The starting design is a nanobody modelled against phosphopantetheine adenylyltransferase from Bacillota, an enzyme of coenzyme A biosynthesis. It sits with CDR2 against a target helix and CDR3 along a neighbouring strand. Every structure and every effect on binding described here is a computed prediction, not a measurement.

Target sequence: MKVMYPGSFDPITTGHIDLIERCAKMFDHVVVAIMVNEKKSGTFTMSERLEMAHECLSHLSNVEVVIGEGLTIDFAEKQACPILIRGIRAVMDYENELQLATSNRVLNETIETLFLVASPKYSYISSSVAREIARYGGDLKGFVPQSVATRLYQKYDIVV

Starting design: QVQLQESGGGLVQPGGSLRLSCAASGFTISDYTMSWVRQAPGEGREWVSDIVKLDDLKFYADSVKGRFTIARDNVKNTLYLLMDSLKSDDTAVYYCARSDIVIIGARGLNYDHWGQGTQVTVSS

This is the structural model for those sequences.
């Protein structure tokens, strides 16, 4: 079974890595799709996100990292991924993710969404929280791997 | 007609170096993700390296990182793999492959064209 984990990964966090590692144990192949959002510039370029994701995931032999364009369900179908994986950390995540999963099912009935519950250890971690901590020179330990932390500090010109 | 032709394989001693070439015709290599994939006798295909169409970023499998270098020459429309510090475990048929998306670490799943392969043998 080949599954897709789509997201912005701006940047990839320990929360993402935990879920992707769990997927890599449960499924034959995992496609981590960094999705282009043309309406939003983001903090890191697509090249930077790709580099960071590879650095964090290259130890997983059944994980591939891609850049995806267009509608997620269209891209998932083209990549032969009948299942989209999303992580749920909190109730607000579930409400937003359920709405998106319902819309995706209307657009393409052949693509299912599976939710993985975040481990309690990672339930407070997000890309936006990591970015905010970095912006003010805070300690990123536990939020992102060291290689990602270095890139975050560099992006905001933080000397550590 | 899209064609990929590998060359430069051969017999080399452990610790030696080798440069593989993949001549491309019928398309411009800078418009695609270009990859090296290898297959040892009796084994499945193993991803080795990518050079992606996004900013010519280069990626390597952990097993070859620090020893292999991927490059492309857009004037000659040719992909290269420079292999240093070769080990017996590097013995395989080496293929170049093309993908129309940005992808790294693919296990042969999203390549639309393959070369015929070139044999690399590392033995004393």
């Amino acid at each position: 079974m080949k599954v897709m984990y789509p997201g912005s990964f701006d940047p990839i966090t320990t929360g993402h890595i935990d879920l992707i590692e769990r997927c890599a144990k449960m499924f034959d192949h995992v496609v981590v799709a960094i999705m282009v959002n043309e309406k939003k510039s983001g903090t890191f370029t697509m090249s930077e996100r790709l580099e960071m994701a590879h650095e964090c995931l290259s130890h997983l032999s059944n994980v591939e990292v891609v850049i995806g364009e267009g509608l997620t369900i269209d891209f998932a179908e083209k990549q032969a991924c009948p299942i989209l994986i999303r992580g749920i950390r909190a109730v607000m995540d579930y409400e937003n993710e359920l709405q998106l999963a319902t819309s995706n099912r209307v657009l393409n009935e052949t693509i299912e969404t599976l939710f993985l519950v975040a481990s309690p250890k990672y339930s407070y971690i997000s890309s936006s929280v990591a970015r905010e901590i970095a912006r003010y020179g805070g300690d990123l330990k536990g939020f992102v791997p060291q290689s990602v932390a270095t890139r975050l500090y560099q992006k905001y010109d933080i000397v550590v | 007609q899209v064609q990929l032709q590998e060359s430069g394989g051969g017999l080399v001693q452990p610790g030696g170096s080798l440069r593989l070439s993949c001549a491309a015709s019928g398309f411009t290599i800078s418009d695609y993700t270009m990859s090296w994939v290898r297959q040892a006798p009796g084994e499945g295909r193993e991803w080795v390296s990518d050079i992606v169409k996004l900013d010519d970023l280069k990626f390597y499998a952990d097993s070859v990182k620090g020893r292999f270098t991927i490059a492309r020459d857009n004037v000659k429309n040719t992909l290269y793999l420079l292999m240093d510090s070769l080990k017996s475990d590097d013995t395989a048929v080496y293929y170049c492959a093309r993908s129309d998306i940005v992808i790294i670490g693919a296990r042969g799943l999203n390549y639309d064209h393959w070369g015929q392969g070139t044999q690399v043998t590392v033995s004393s």

Residues are numbered sequentially along each chain, not by an antibody scheme. In the binder's CDR2, Leu54 rests on the target's Met46 and Ser47, Asp55 hydrogen-bonds to Ser47, Leu57 lies against Ser47 and Glu51, and Phe59 covers Leu50, Glu51 and His54. From the framework, Trp47 touches target His54, and Asp62 hydrogen-bonds to Ser58 in a target loop. In CDR3, Val102 and Ile104 form backbone hydrogen bonds with the target strand at Ile67 and Val65, respectively, while Ile103 between them contacts target Val66. Each trial is compared with the reference, meaning the best design so far, which at first is the starting design.

Trial 1 makes the substitution I104F in CDR3, where Ile104 lies against target Leu50 and His54 while its backbone pairs with Val65. The variant is predicted to bind far worse. It has no reliable placement on the target, so its contacts are unknown. A plausible reason is that the rigid phenyl ring needs more room than is available between the helix and the paired strand.

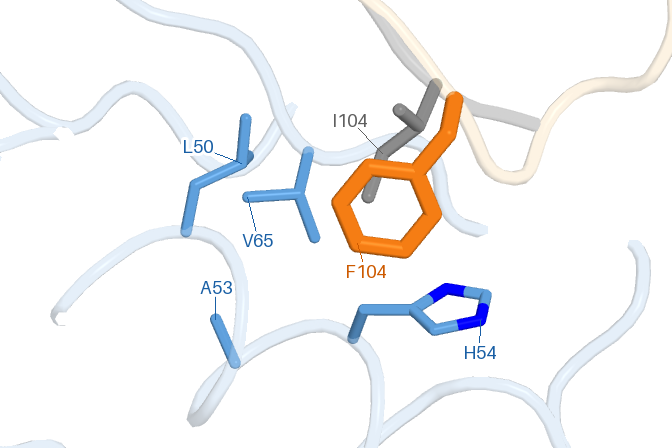
The I104F substitution, with the old side chain in gray, the new one in orange, and target Leu50, Ala53, His54 and Val65 in blue. The close-ups each come from a single predicted structure, whose polar contacts are dashed; the text goes by what most predictions agree on, which may be fewer bonds.

Trial 2 tests L57I in CDR2, at the leucine that touches Ser47 and Glu51 on the target helix. This substitution is predicted to weaken binding greatly, and the modelled complex becomes uncertain. The two side chains are equal in size and similarly hydrophobic, which points to shape as the cause. Isoleucine branches closer to the backbone, so it may crowd the loop or meet the helix at a poorer angle.

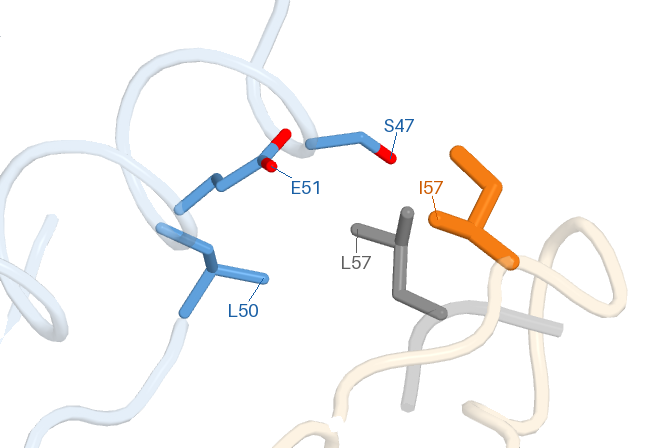
The L57I substitution beside target Ser47, Leu50 and Glu51.

Trial 3 introduces A106L in CDR3, where the alanine only grazes target Glu64. The resulting design is expected to be a weaker binder than the reference. No dependable contacts can be assigned to the leucine. One possibility is that a larger nonpolar group beside the glutamate hinders its hydration without finding a hydrophobic surface in return.

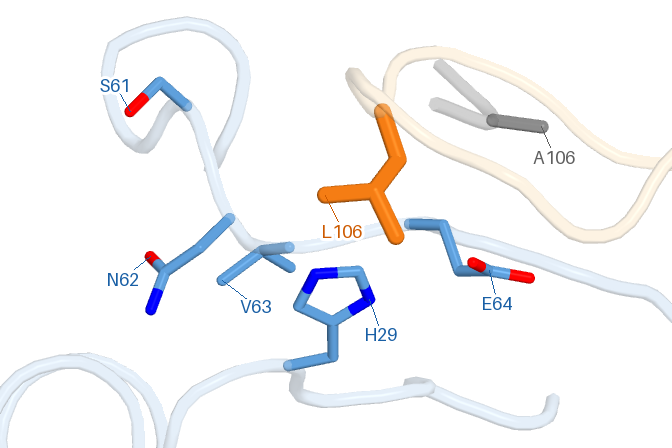
The A106L substitution with target His29, Ser61, Asn62, Val63 and Glu64.

Trial 4 applies D55R to the CDR2 aspartate that hydrogen-bonds to target Ser47. With arginine here, the nanobody is predicted to bind far worse, and its position on the target is unresolved. Arginine is much longer, carries the opposite charge and has a side chain that donates hydrogen bonds. It probably cannot stand in for a compact carboxylate accepting a bond from the serine.

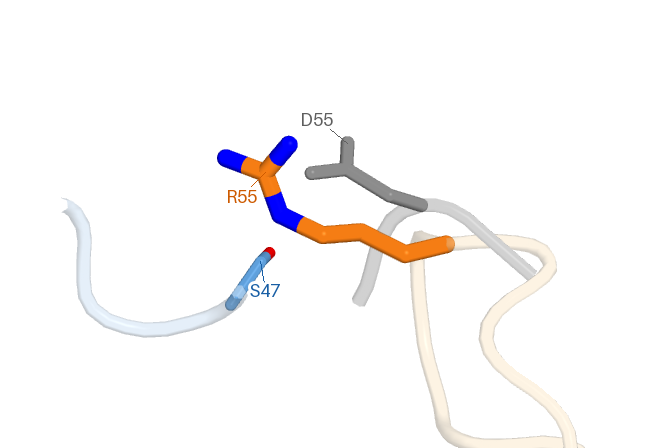
The D55R variant laid onto the pose of the reference, with target Ser47.

Trial 5 makes I103Y, replacing the CDR3 isoleucine that rests on Val66 of the target strand. The change is predicted to weaken binding by a large margin, and no trustworthy bound arrangement emerges. Position 103 lies between the binder residues that pair with the target backbone, so a bulky aromatic group here may prevent the two chains from drawing close enough.

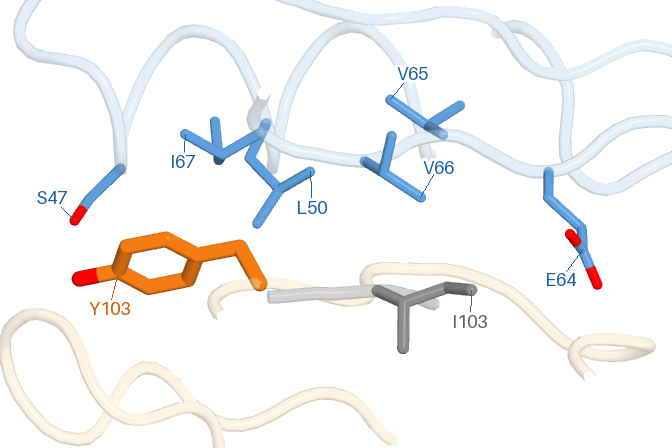
The I103Y substitution with target Ser47, Leu50 and the strand from Glu64 to Ile67.

Trial 6 tests I103V, shortening the same isoleucine over target Val66 by one carbon. This variant is predicted to bind better and becomes the reference, so Val103 is carried forward. The valine keeps the contact with Val66, and the binder's Ile101 now reaches that residue too. Valine retains the branching at the beta carbon that favors an extended backbone, and its smaller bulk may let CDR3 settle more closely along the strand.

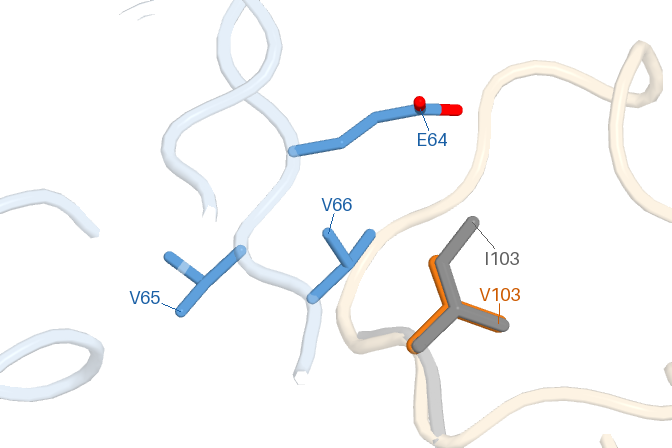
The I103V substitution beside target Glu64, Val65 and Val66.

Trial 7 introduces F59T in CDR2, where the phenylalanine spans target Leu50, Glu51 and His54. The design is expected to be a much weaker binder, and it cannot be placed on the target with any certainty. A phenyl ring offers a broad face to the leucine, the histidine ring and the nonpolar stem of the glutamate. Threonine is probably too small and too polar to cover this stretch of helix.

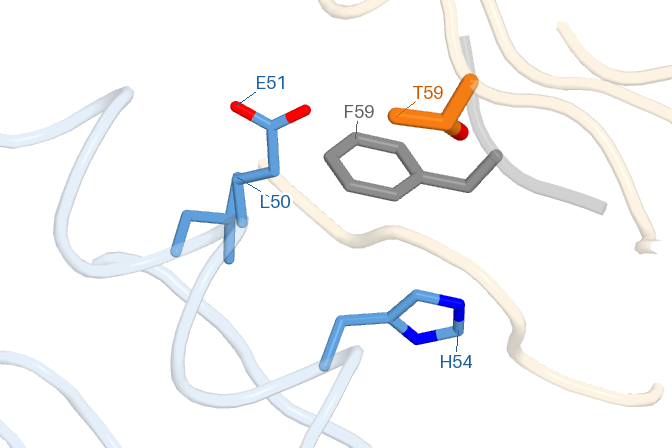
The F59T substitution with target Leu50, Glu51 and His54.

Trial 8 makes V102Y in CDR3. The valine both leans on target Ile67 and shares a backbone hydrogen bond with it. Tyrosine is predicted to weaken binding severely, leaving no well-defined complex. Its backbone could in principle make the same bond, so the likely difficulty is the large ring, which may not fit while the backbones stay paired.

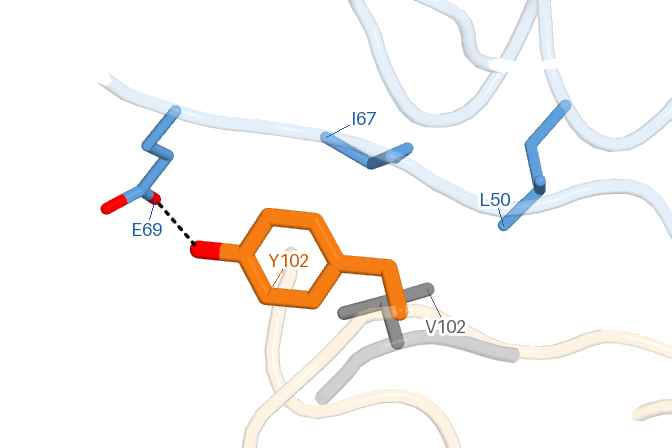
The V102Y substitution with target Leu50, Ile67 and Glu69.

Trial 9 returns to the CDR2 aspartate bonded to target Ser47, this time with D55S. The variant is predicted to bind far worse, and its modelled position is too doubtful to show new contacts. Serine can form hydrogen bonds, but it is shorter than aspartate and uncharged. Taken with D55R, the result suggests that polarity alone is insufficient and that the site depends on the reach or charge of the carboxylate.

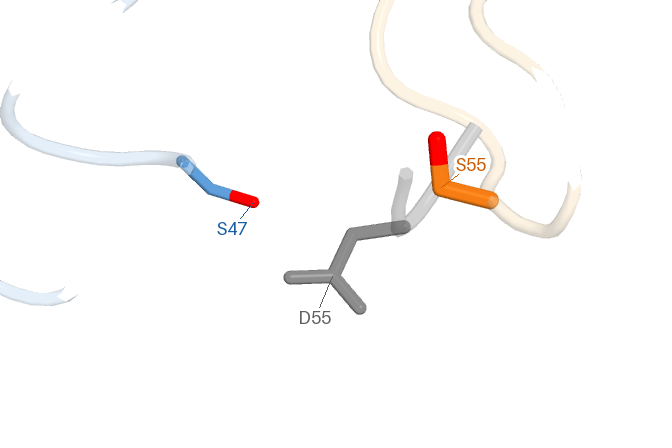
The D55S substitution beside target Ser47.

Trial 10 tests R107Y further along CDR3, where the arginine lies against target Ser61 and hydrogen-bonds to its backbone. The substitution is predicted to strengthen binding, and Tyr107 joins Val103 in the new reference. Tyrosine still touches Ser61 but does not keep the hydrogen bond, so the contacts alone do not explain the gain. Holding a long, flexible, charged side chain at this spot may have cost more than its hydrogen bond returned.

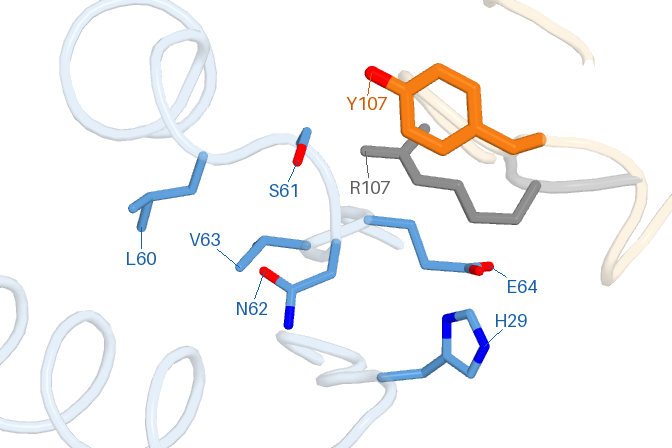
The R107Y substitution with target His29 and the stretch from Leu60 to Glu64.

Trial 11 applies I104L to the CDR3 isoleucine that contacts target Leu50 and His54 and pairs with the backbone of Val65. The leucine variant is expected to be a far weaker binder. It nevertheless keeps all of those interactions in the model, so no lost contact accounts for the outcome. Leucine lacks beta branching, as does the phenylalanine tried earlier, and carries its bulk further from the backbone. It may therefore support the extended conformation less well or sit awkwardly against the helix.

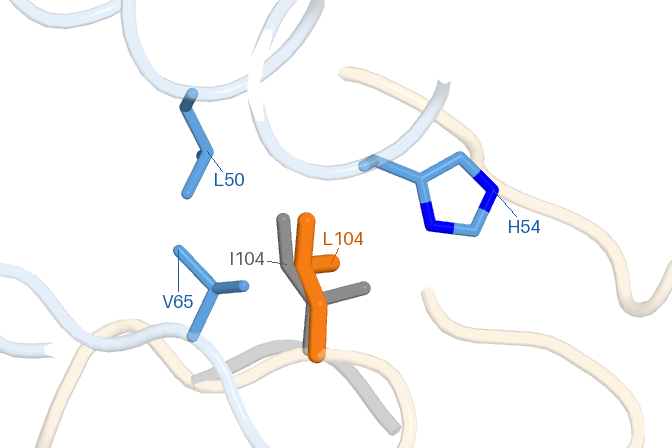
The I104L substitution with target Leu50, His54 and Val65.

Trial 12 makes I104V at the same isoleucine, again facing target Leu50, His54 and Val65. This design is predicted to bind better and takes over as the reference, carrying Val103, Val104 and Tyr107. Val104 preserves the contacts with the helix and the backbone bond to Val65, while the binder's Val102 loses a contact it had with target Leu50 in the preceding reference. Since no contact is added, the gain may reflect an easier fit for a side chain that is smaller but still beta-branched.

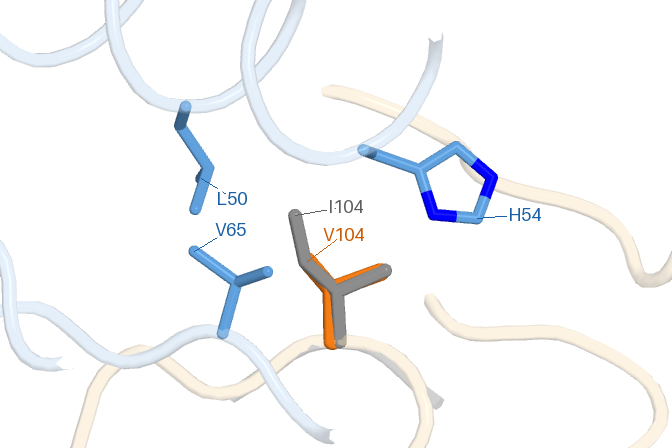
The I104V substitution with target Leu50, His54 and Val65.

Trial 13 introduces V104K, replacing the valine that now meets target Leu50 and His54 and bonds to the Val65 backbone. Lysine is predicted to weaken binding sharply, and the model yields no credible placement. Like the other unfavorable residues here, it is longer than valine and unbranched at the beta carbon. It would also bring a charge into a largely nonpolar site, probably at a high cost in lost hydration.

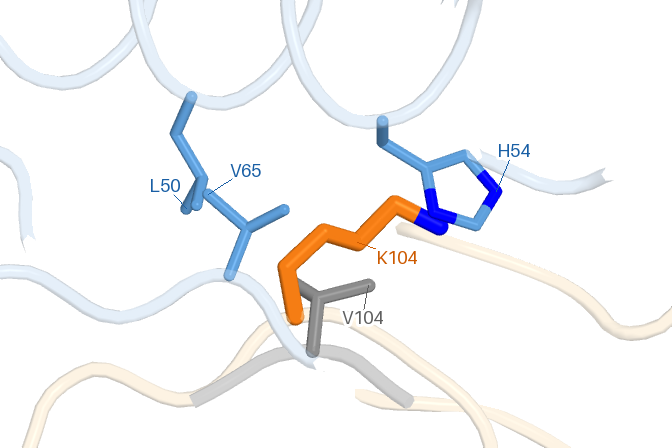
The V104K substitution with target Leu50, His54 and Val65.

Trial 14 tests Y107F, removing the hydroxyl from a CDR3 tyrosine that, in the current reference, rests on target His29. The variant is predicted to bind about as well, and the reference keeps Tyr107. Phenylalanine touches target His29 and Asn62, and its backbone hydrogen-bonds to Glu64. The hydroxyl thus appears dispensable, and the added contacts bring no evident benefit.

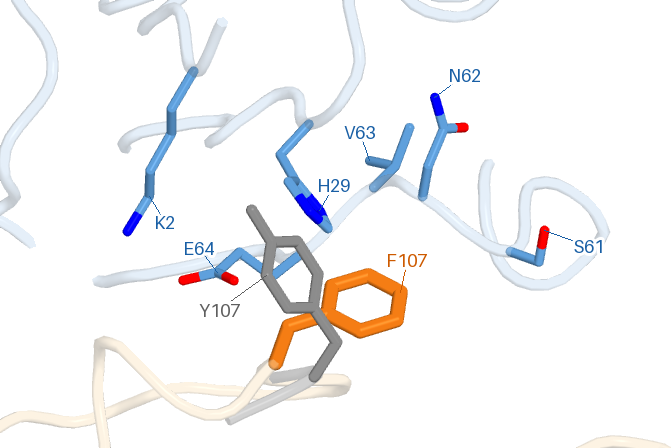
The Y107F substitution with target Lys2, His29 and the stretch from Ser61 to Glu64.

Trial 15 makes Y107T, exchanging the ring that lies on target His29 for a small polar side chain. The result is expected to be a stronger binder, and it becomes the reference. Thr107 has no consistent contact with the target, so direct interactions do not explain the improvement. Threonine outranks tyrosine, which matches phenylalanine and outranks arginine. That order suggests that a compact, uncharged residue suits this position, perhaps through its effect on the shape of CDR3.

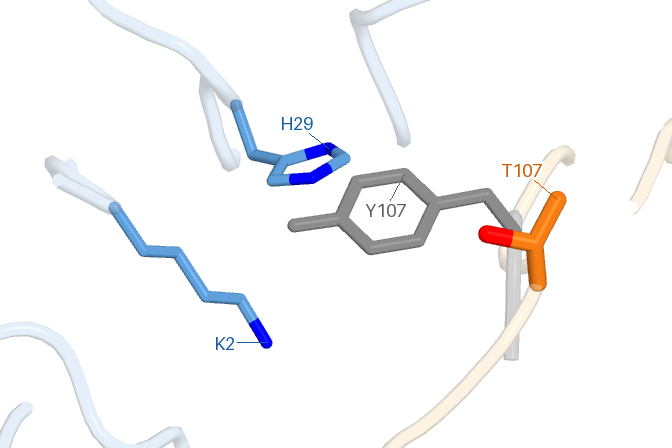
The Y107T substitution with target Lys2 and His29.

The best design overall differs from the start by I103V, I104V and R107T, and it is predicted to bind far better than the starting design.

Final design: QVQLQESGGGLVQPGGSLRLSCAASGFTISDYTMSWVRQAPGEGREWVSDIVKLDDLKFYADSVKGRFTIARDNVKNTLYLLMDSLKSDDTAVYYCARSDIVVVGATGLNYDHWGQGTQVTVSS

Its interface is modelled with confidence. The CDR2 and framework contacts of the starting design remain, as do the backbone bonds from Val102 and Val104 to the target strand. In addition, the binder's Ile101 rests on target Val66, Val103 touches both Glu64 and Val66, and Asn110 hydrogen-bonds to target Glu64 and Gln79.

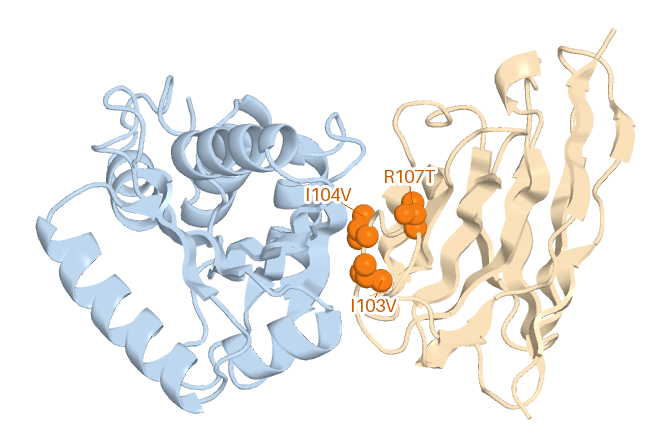
The whole final complex, with the target in pale blue, the binder in pale orange and the side chains that differ from the start as orange spheres.

For this target, the predictions favor a binder that pairs its CDR3 backbone with target Val65 and Ile67 while covering the helix from Met46 to His54. Binder positions 102, 103 and 104 carry the strand pairing and do best with small, hydrophobic, beta-branched side chains, valine being the best residue tried at each. Aromatic rings are disfavored at all three, as are leucine and lysine at 104. Against the helix, the predictions favor keeping the carboxylate of Asp55 for target Ser47, the particular shape of Leu57 for Ser47 and Glu51, and the broad ring of Phe59 for Leu50, Glu51 and His54. The binder's Trp47, Leu54, Asp62, Ile101 and Asn110 also make contacts, but their preferences are untested. Further along CDR3, alanine is preferred to leucine at 106, and threonine to arginine or an aromatic residue at 107. The predictions argue against adding bulk merely to gain contacts, and against treating leucine and isoleucine as interchangeable where the binder meets the helix.